# Substitutions in a nanobody against a TACK-group ribonucleoprotein

The starting design was a nanobody (VHH) that sat across the strands and loops of a ribonucleoprotein from the TACK group of archaea.

Target sequence, possibly a single domain: MQNLKPFQIETGKKPMEELLKLIGSPVLVKLKNGMSYKGNLVKIDNYMNIYLQNAEEYDDNEKQIASYGDIIIRGNNILYVINPSLA

Starting design: QVQLVESGGGLVQAGGSLRLSCGASGTTSNIVMIGWYRQASGKQRELVASILSSGSTDYADSVKGRFTISRDNAKNTVYLQMNSLKPEDTAVYYCKADKIVRERLRFYWGQGTQVTVSS

Here is the predicted structure of the unmutated complex.
Amino acid sequence: MQNLKPFQIETGKKPMEELLKLIGSPVLVKLKNGMSYKGNLVKIDNYMNIYLQNAEEYDDNEKQIASYGDIIIRGNNILYVINPSLA
Amino acid sequence: QVQLVESGGGLVQAGGSLRLSCGASGTTSNIVMIGWYRQASGKQRELVASILSSGSTDYADSVKGRFTISRDNAKNTVYLQMNSLKPEDTAVYYCKADKIVRERLRFYWGQGTQVTVSS
């Protein structure tokens, strides 16, 4: 027997406050073009750009496309940032 | 597991409208995003509309102002309202859930529904 739940909705939270809690953690960053990046979040600047260490790039089928060292992701390209272990 | 089933596709004349539905069943907790993707023949699959668990939406430039993504949490359904359709919108449309399962992000795809826009 399975329990079906509706989609969860979060309201009222500022993205910067939630993102700052993730500094020092491994994160997954989803971009508007559909690509994802996994890496360690080390810094966020005032423009919502994020700085990842040991970044790996993934497509929408979970296939690793590339590995990068340290990268900067422009905030305007980001759909979401999560730490799956904190969900 | 979550299962996604698309419906609402079909043949429509240019300038017309269609409403696609993505029904979710199974375990729907911890879905971070539902996205609508499309794949035209011979092309790569592209994200055209997304809705986050927060309710925030985003659209590809090619569909802004014509397509609207929405959801009905009581029915576990996400919709794509497609207005002012053009022949270049012809594609198989897929819904996809980005869901956290046991501390990992997993992707679940529907089987797709064909949309054909005739001139």

Numbering runs sequentially along each chain and follows no antibody scheme. All complexes were modeled, and all binding outcomes were predicted from them rather than measured.

The binder's CDR1 and nearby framework gathered around target F7, while CDR1 and CDR2 covered target L79 and Y80. CDR3 reached a charged patch formed by target K30, D60 and E62. A script chose the substitutions, making each on the best design so far.

## Round 1: D98→Y

In CDR3, D98 formed a salt bridge with target K30 and a hydrogen bond to target Y80. With tyrosine there, the design ranked far lower. The model could not place it reliably, perhaps because the ring was too bulky and lacked the acid's charge.

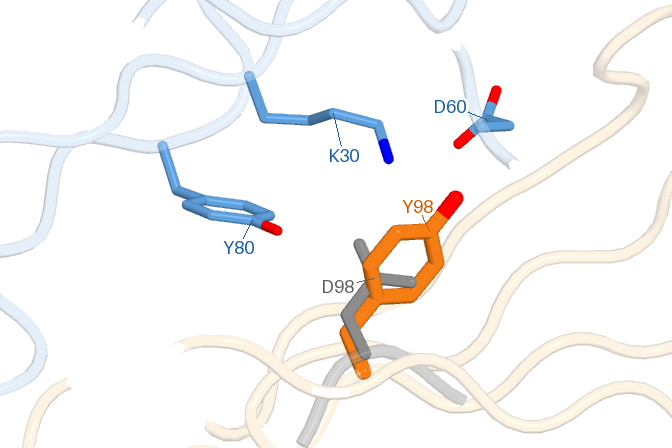
D98→Y laid onto the earlier pose, with the old side chain gray, the new one orange, and target K30, D60 and Y80 blue. Each close-up shows one of several predicted models, with close polar atoms joined by dashes; the text follows the consensus of the predictions, so the two can differ.

## Round 2: T28→I

T28 in CDR1 hydrogen-bonded to the backbone of target K5. Isoleucine left predicted binding about the same and was not kept. It made no consistent target contact, suggesting that the hydrogen bond contributed little.

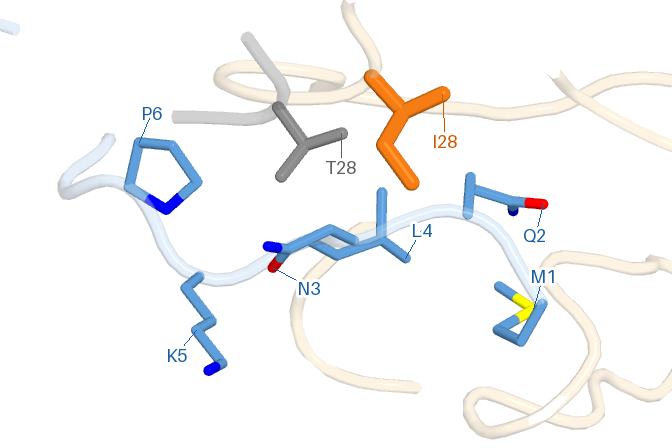
T28→I with target residues M1 through P6.

## Round 3: T28→V

Valine preserved the shape of binder T28 but removed the hydroxyl available to the target K5 backbone. The ranking hardly moved, and threonine stayed. Valine only grazed target P6 and F7, consistent with a peripheral position.

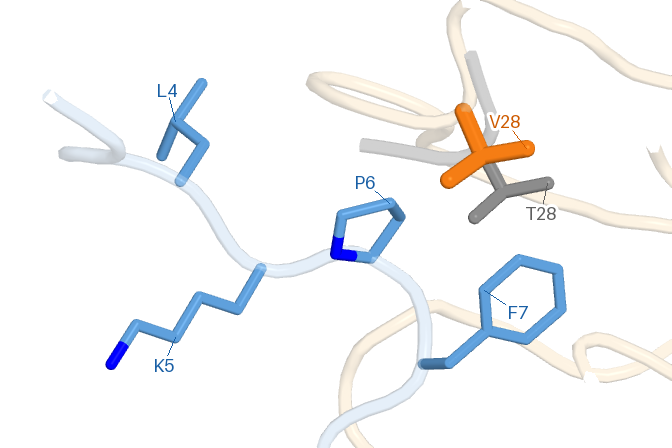
T28→V with target L4, K5, P6 and F7.

## Round 4: D58→N

D58 in CDR2 lay against target K32 and L79, forming a salt bridge with the lysine. By the model, the asparagine variant was about as likely to bind, and it was set aside. It still touched both residues but lost that bridge, along with one between binder R106 and target E62. Negative charge at position 58 seemed dispensable.

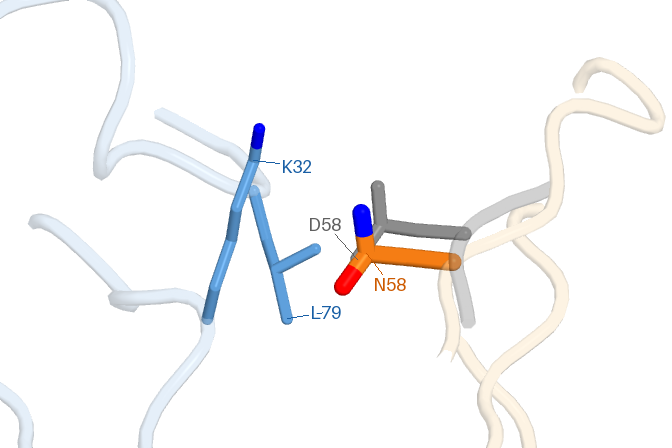
D58→N with target K32 and L79.

## Round 5: S50→R

S50 in CDR2 only brushed target L79. Arginine was predicted to diminish binding sharply. No dependable pose emerged; a long cation may have fitted poorly near target K30 and K32.

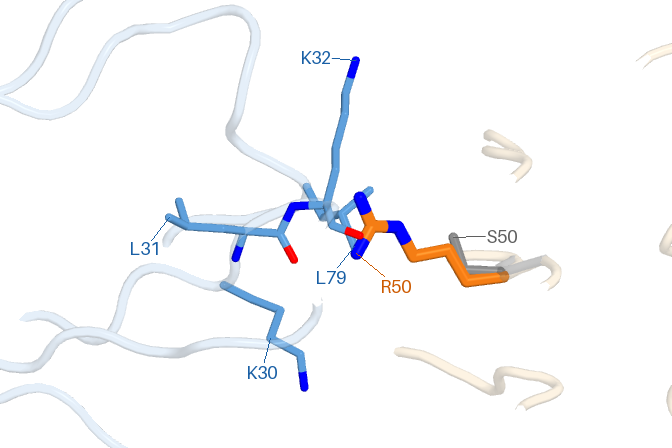
S50→R laid onto the earlier pose, with target K30, L31, K32 and L79.

## Round 6: L52→M

L52 in CDR2 rested against target Y80. Methionine made the design far less likely to bind, by the model. Its placement became uncertain, possibly because a flexible chain supported the target's ring less well than branched leucine.

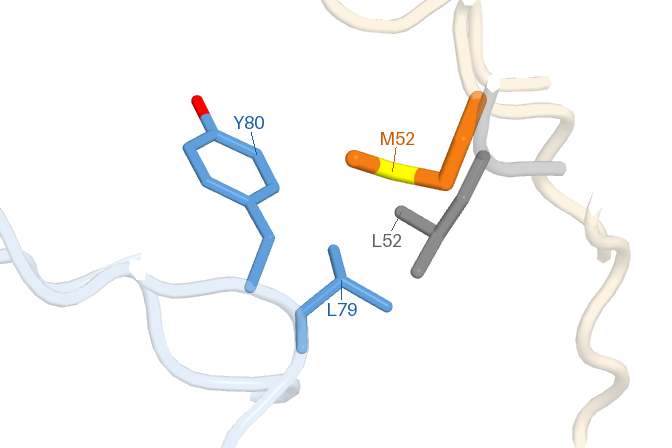
L52→M with target L79 and Y80.

## Round 7: S53→H

S53 in CDR2 made glancing contact with target Q8, I9 and E10. Histidine ranked about level and was not retained. Its ring settled against target I9, apparently adding too little to matter.

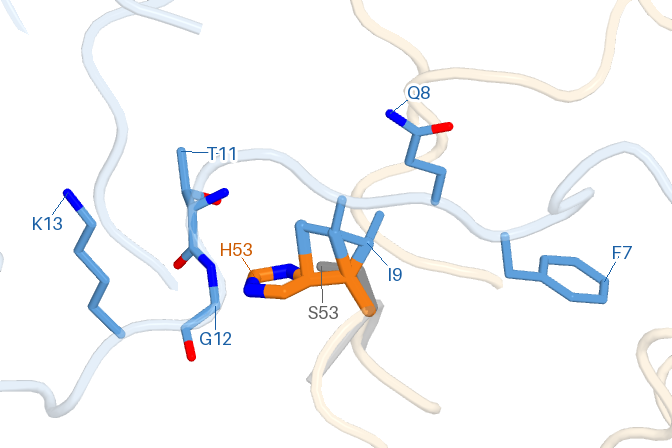
S53→H with target residues including F7, Q8 and I9.

## Round 8: L52→F

Phenylalanine replaced binder L52 beside target Y80. Predicted binding was essentially unchanged, so leucine stayed. In a shifted pose, the ring met target L79 and Y80, and binder L47 reached target L79, while binder D58 lost its contacts. Gains and losses may have canceled.

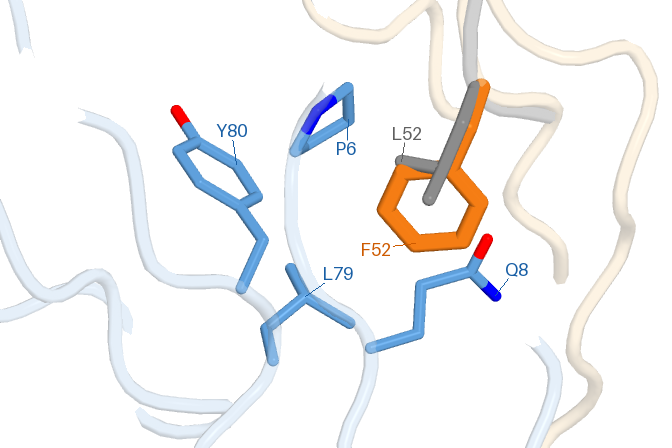
L52→F with target P6, Q8, L79 and Y80, the old binder laid onto the new pose.

## Round 9: D58→Y

Binder D58, paired with target K32 and touching target L79, became tyrosine. The substitution was predicted to boost binding greatly, giving a new best design so far.

Tyrosine lay against the same two residues without a salt bridge, and the pose shifted. Binder V32 and L52 gained target P6, and framework L47 gained target L79, while binder I31, I34 and V78 left target F7. Since asparagine had changed little, the benefit probably came from the ring covering leucine and the lysine's hydrocarbon stem, or from the accompanying shift.

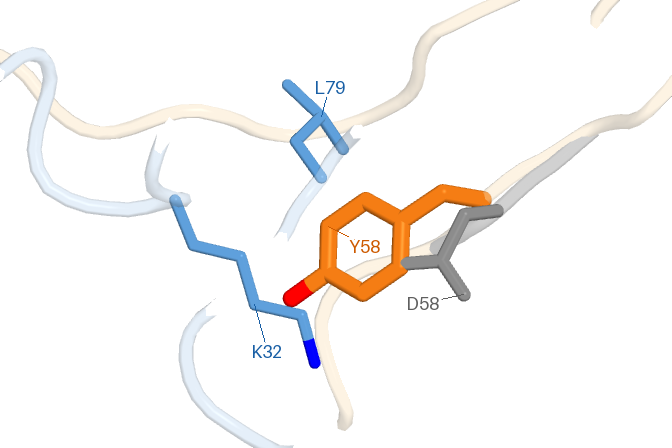
D58→Y with target K32 and L79, the old binder laid onto the new pose.

## Round 10: R106→L

R106 in CDR3 leaned on target E62 and formed a salt bridge with it. Leucine ranked far below the best design so far. It still touched the glutamate, but binder V32 lost target P6 and binder S56 lost a hydrogen bond to target Q8. A nonpolar side chain probably suited this acidic neighbor poorly.

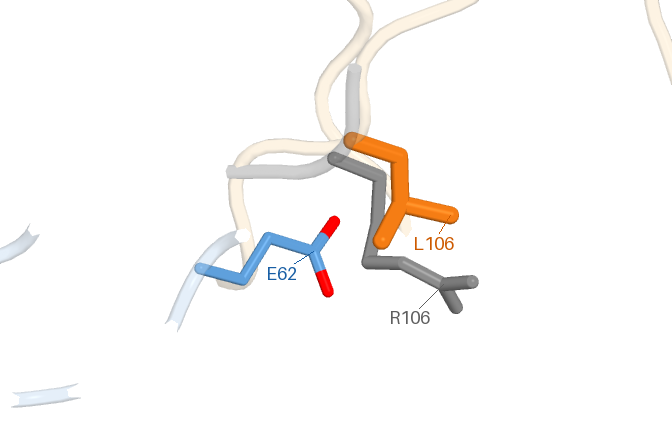
R106→L with target E62.

## Round 11: R106→F

Phenylalanine next replaced binder R106, the partner of target E62. By the model, binding became far less likely. No reliable pose was found, again suggesting that hydrophobic bulk could not stand in for arginine.

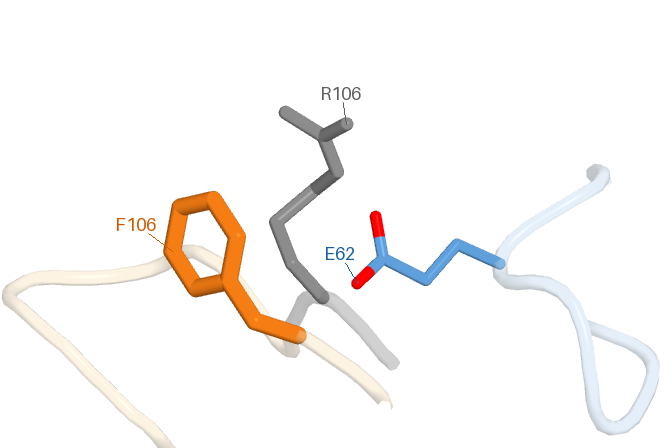
R106→F with target E62.

## Round 12: D98→N

Binder D98, which engaged target K30 and Y80, became its neutral amide counterpart. This was predicted to diminish binding severely, and the complex was left poorly defined. Because asparagine is nearly the same size, loss of the carboxylate seemed the likeliest explanation for both substitutions here.

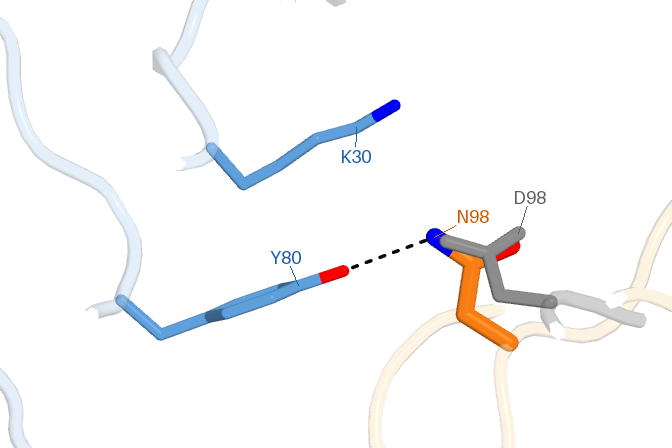
D98→N with target K30 and Y80.

## Round 13: I34→R

I34 in CDR1 no longer had a consistent target contact. Arginine ranked higher and was carried forward alongside binder Y58. It had no steady contact either, but binder N30 and I100 gained target L4, while I100 left target A87. The effect was presumably indirect, as the residue's own contacts did not explain it.

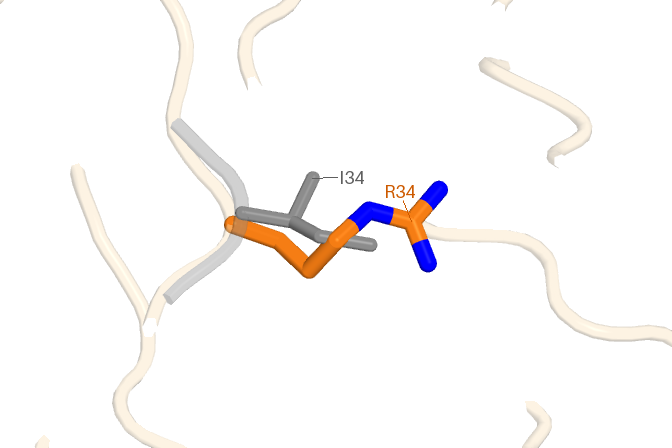
I34→R, with no target residue close enough to draw.

## Round 14: R104→L

R104 in CDR3 lightly touched target L28 and the target's own Y58. The leucine variant was less likely to bind, by the model. Leucine skimmed target L28 and K38, while binder E103 lost its hydrogen bond to target S85 and binder R106 its bridge to target E62. The arginine may have helped position the loop.

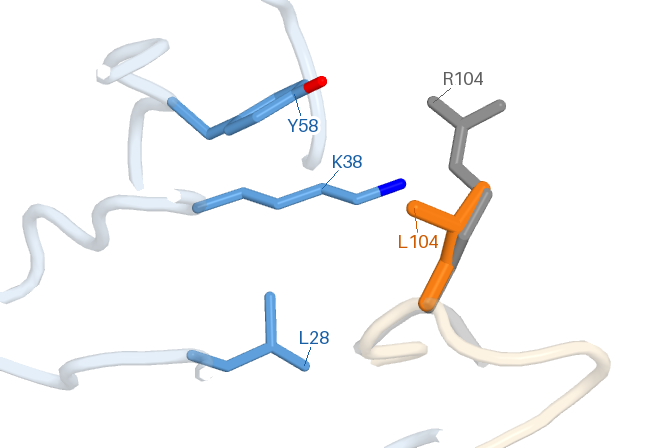
R104→L with target L28, K38 and Y58.

## Round 15: Y58→N

Binder Y58 covered target K32 and L79. Exchanging it for asparagine lowered the ranking. Of those contacts only target L79 remained, supporting the idea that the ring's broad surface mattered.

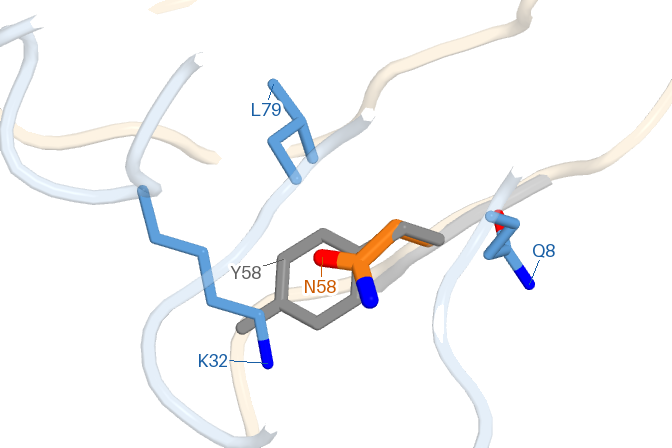
Y58→N with target Q8, K32 and L79.

## Round 16: S53→F

Binder S53 now sat just within reach of target L4 and P6. Phenylalanine was predicted to diminish binding. It pressed against both residues, so the contacts did not explain the decline; as with histidine, a larger side chain brought no benefit.

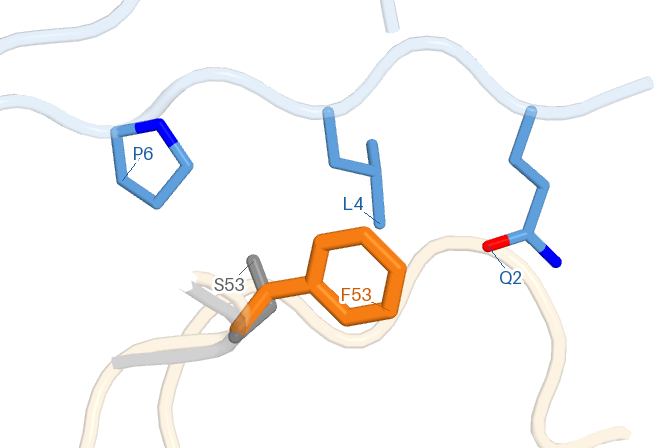
S53→F with target Q2, L4 and P6.

## Round 17: Y58→R

Arginine replaced binder Y58 against target K32 and L79. The design ranked far lower. Arginine contacted target Q8 and K32 and hydrogen-bonded to the backbones of target I9 and I78. Repulsion from the lysine and the lost packing against target L79 probably outweighed those bonds.

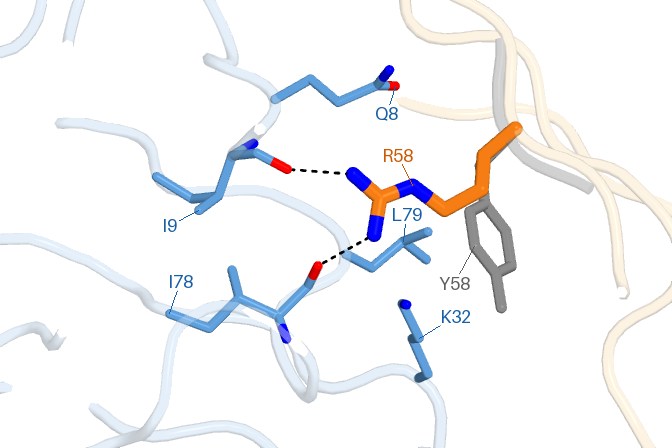
Y58→R with target Q8, I9, K32, I78 and L79.

## Round 18: F107→L

F107 in CDR3 contacted target K30, D60 and E62, with a backbone hydrogen bond to the glutamate. Leucine was predicted to boost binding and was kept.

It nestled against target N61 and E62. Binder L105 gained target K30 and E62, and binder E103 made a backbone hydrogen bond to target K38, although binder D98 and R106 lost their salt bridges. The smaller side chain may have let CDR3 settle more favorably.

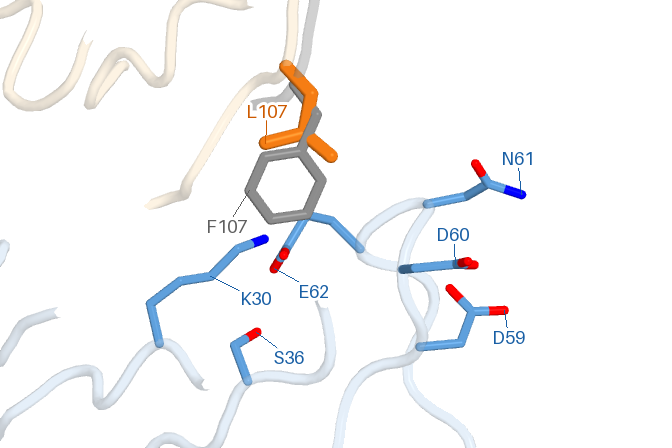
F107→L with target residues including K30, D60, N61 and E62.

## Final design: I34→R + D58→Y + F107→L

The best design overall carried these three substitutions and ranked far higher than the start, with a confidently modeled interface.

Final sequence: QVQLVESGGGLVQAGGSLRLSCGASGTTSNIVMRGWYRQASGKQRELVASILSSGSTYYADSVKGRFTISRDNAKNTVYLQMNSLKPEDTAVYYCKADKIVRERLRLYWGQGTQVTVSS

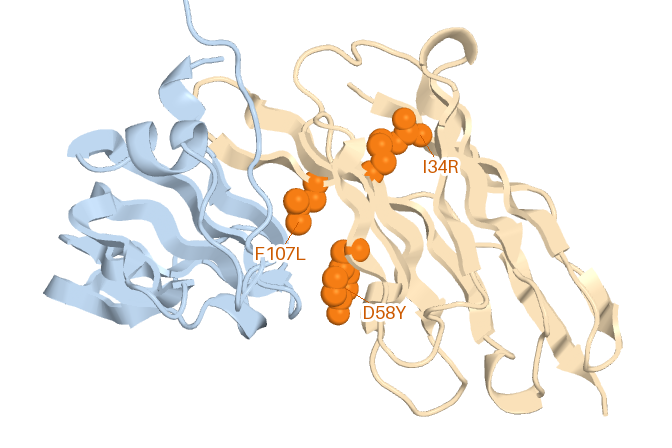
The whole final complex, with the target pale blue, the binder pale orange, and side chains that differ from the start as orange spheres.

## What this target wants from a binder

The predictions favored hydrophobic cover for target L4, P6, L79 and Y80, supplied by binder V32, M33, L47, L52 and I100. At binder position 52, leucine or phenylalanine served, but methionine did not. Over target K32 and L79, they preferred tyrosine at binder position 58 to an acid, an amide or, especially, arginine.

In CDR3, they favored aspartate at 98 beside target Y80, arginines at 104 and 106, and leucine at 107 against target N61 and E62. The final model lacked the salt bridges from binder 98 and 106, so those pairings alone may not explain the preferences. Arginine at binder position 34 also helped, apparently indirectly.

The predictions argued against removing the acid at binder position 98, making 104 or 106 hydrophobic, placing arginine at 50 or 58 near the target's lysines, and adding phenylalanine at 53.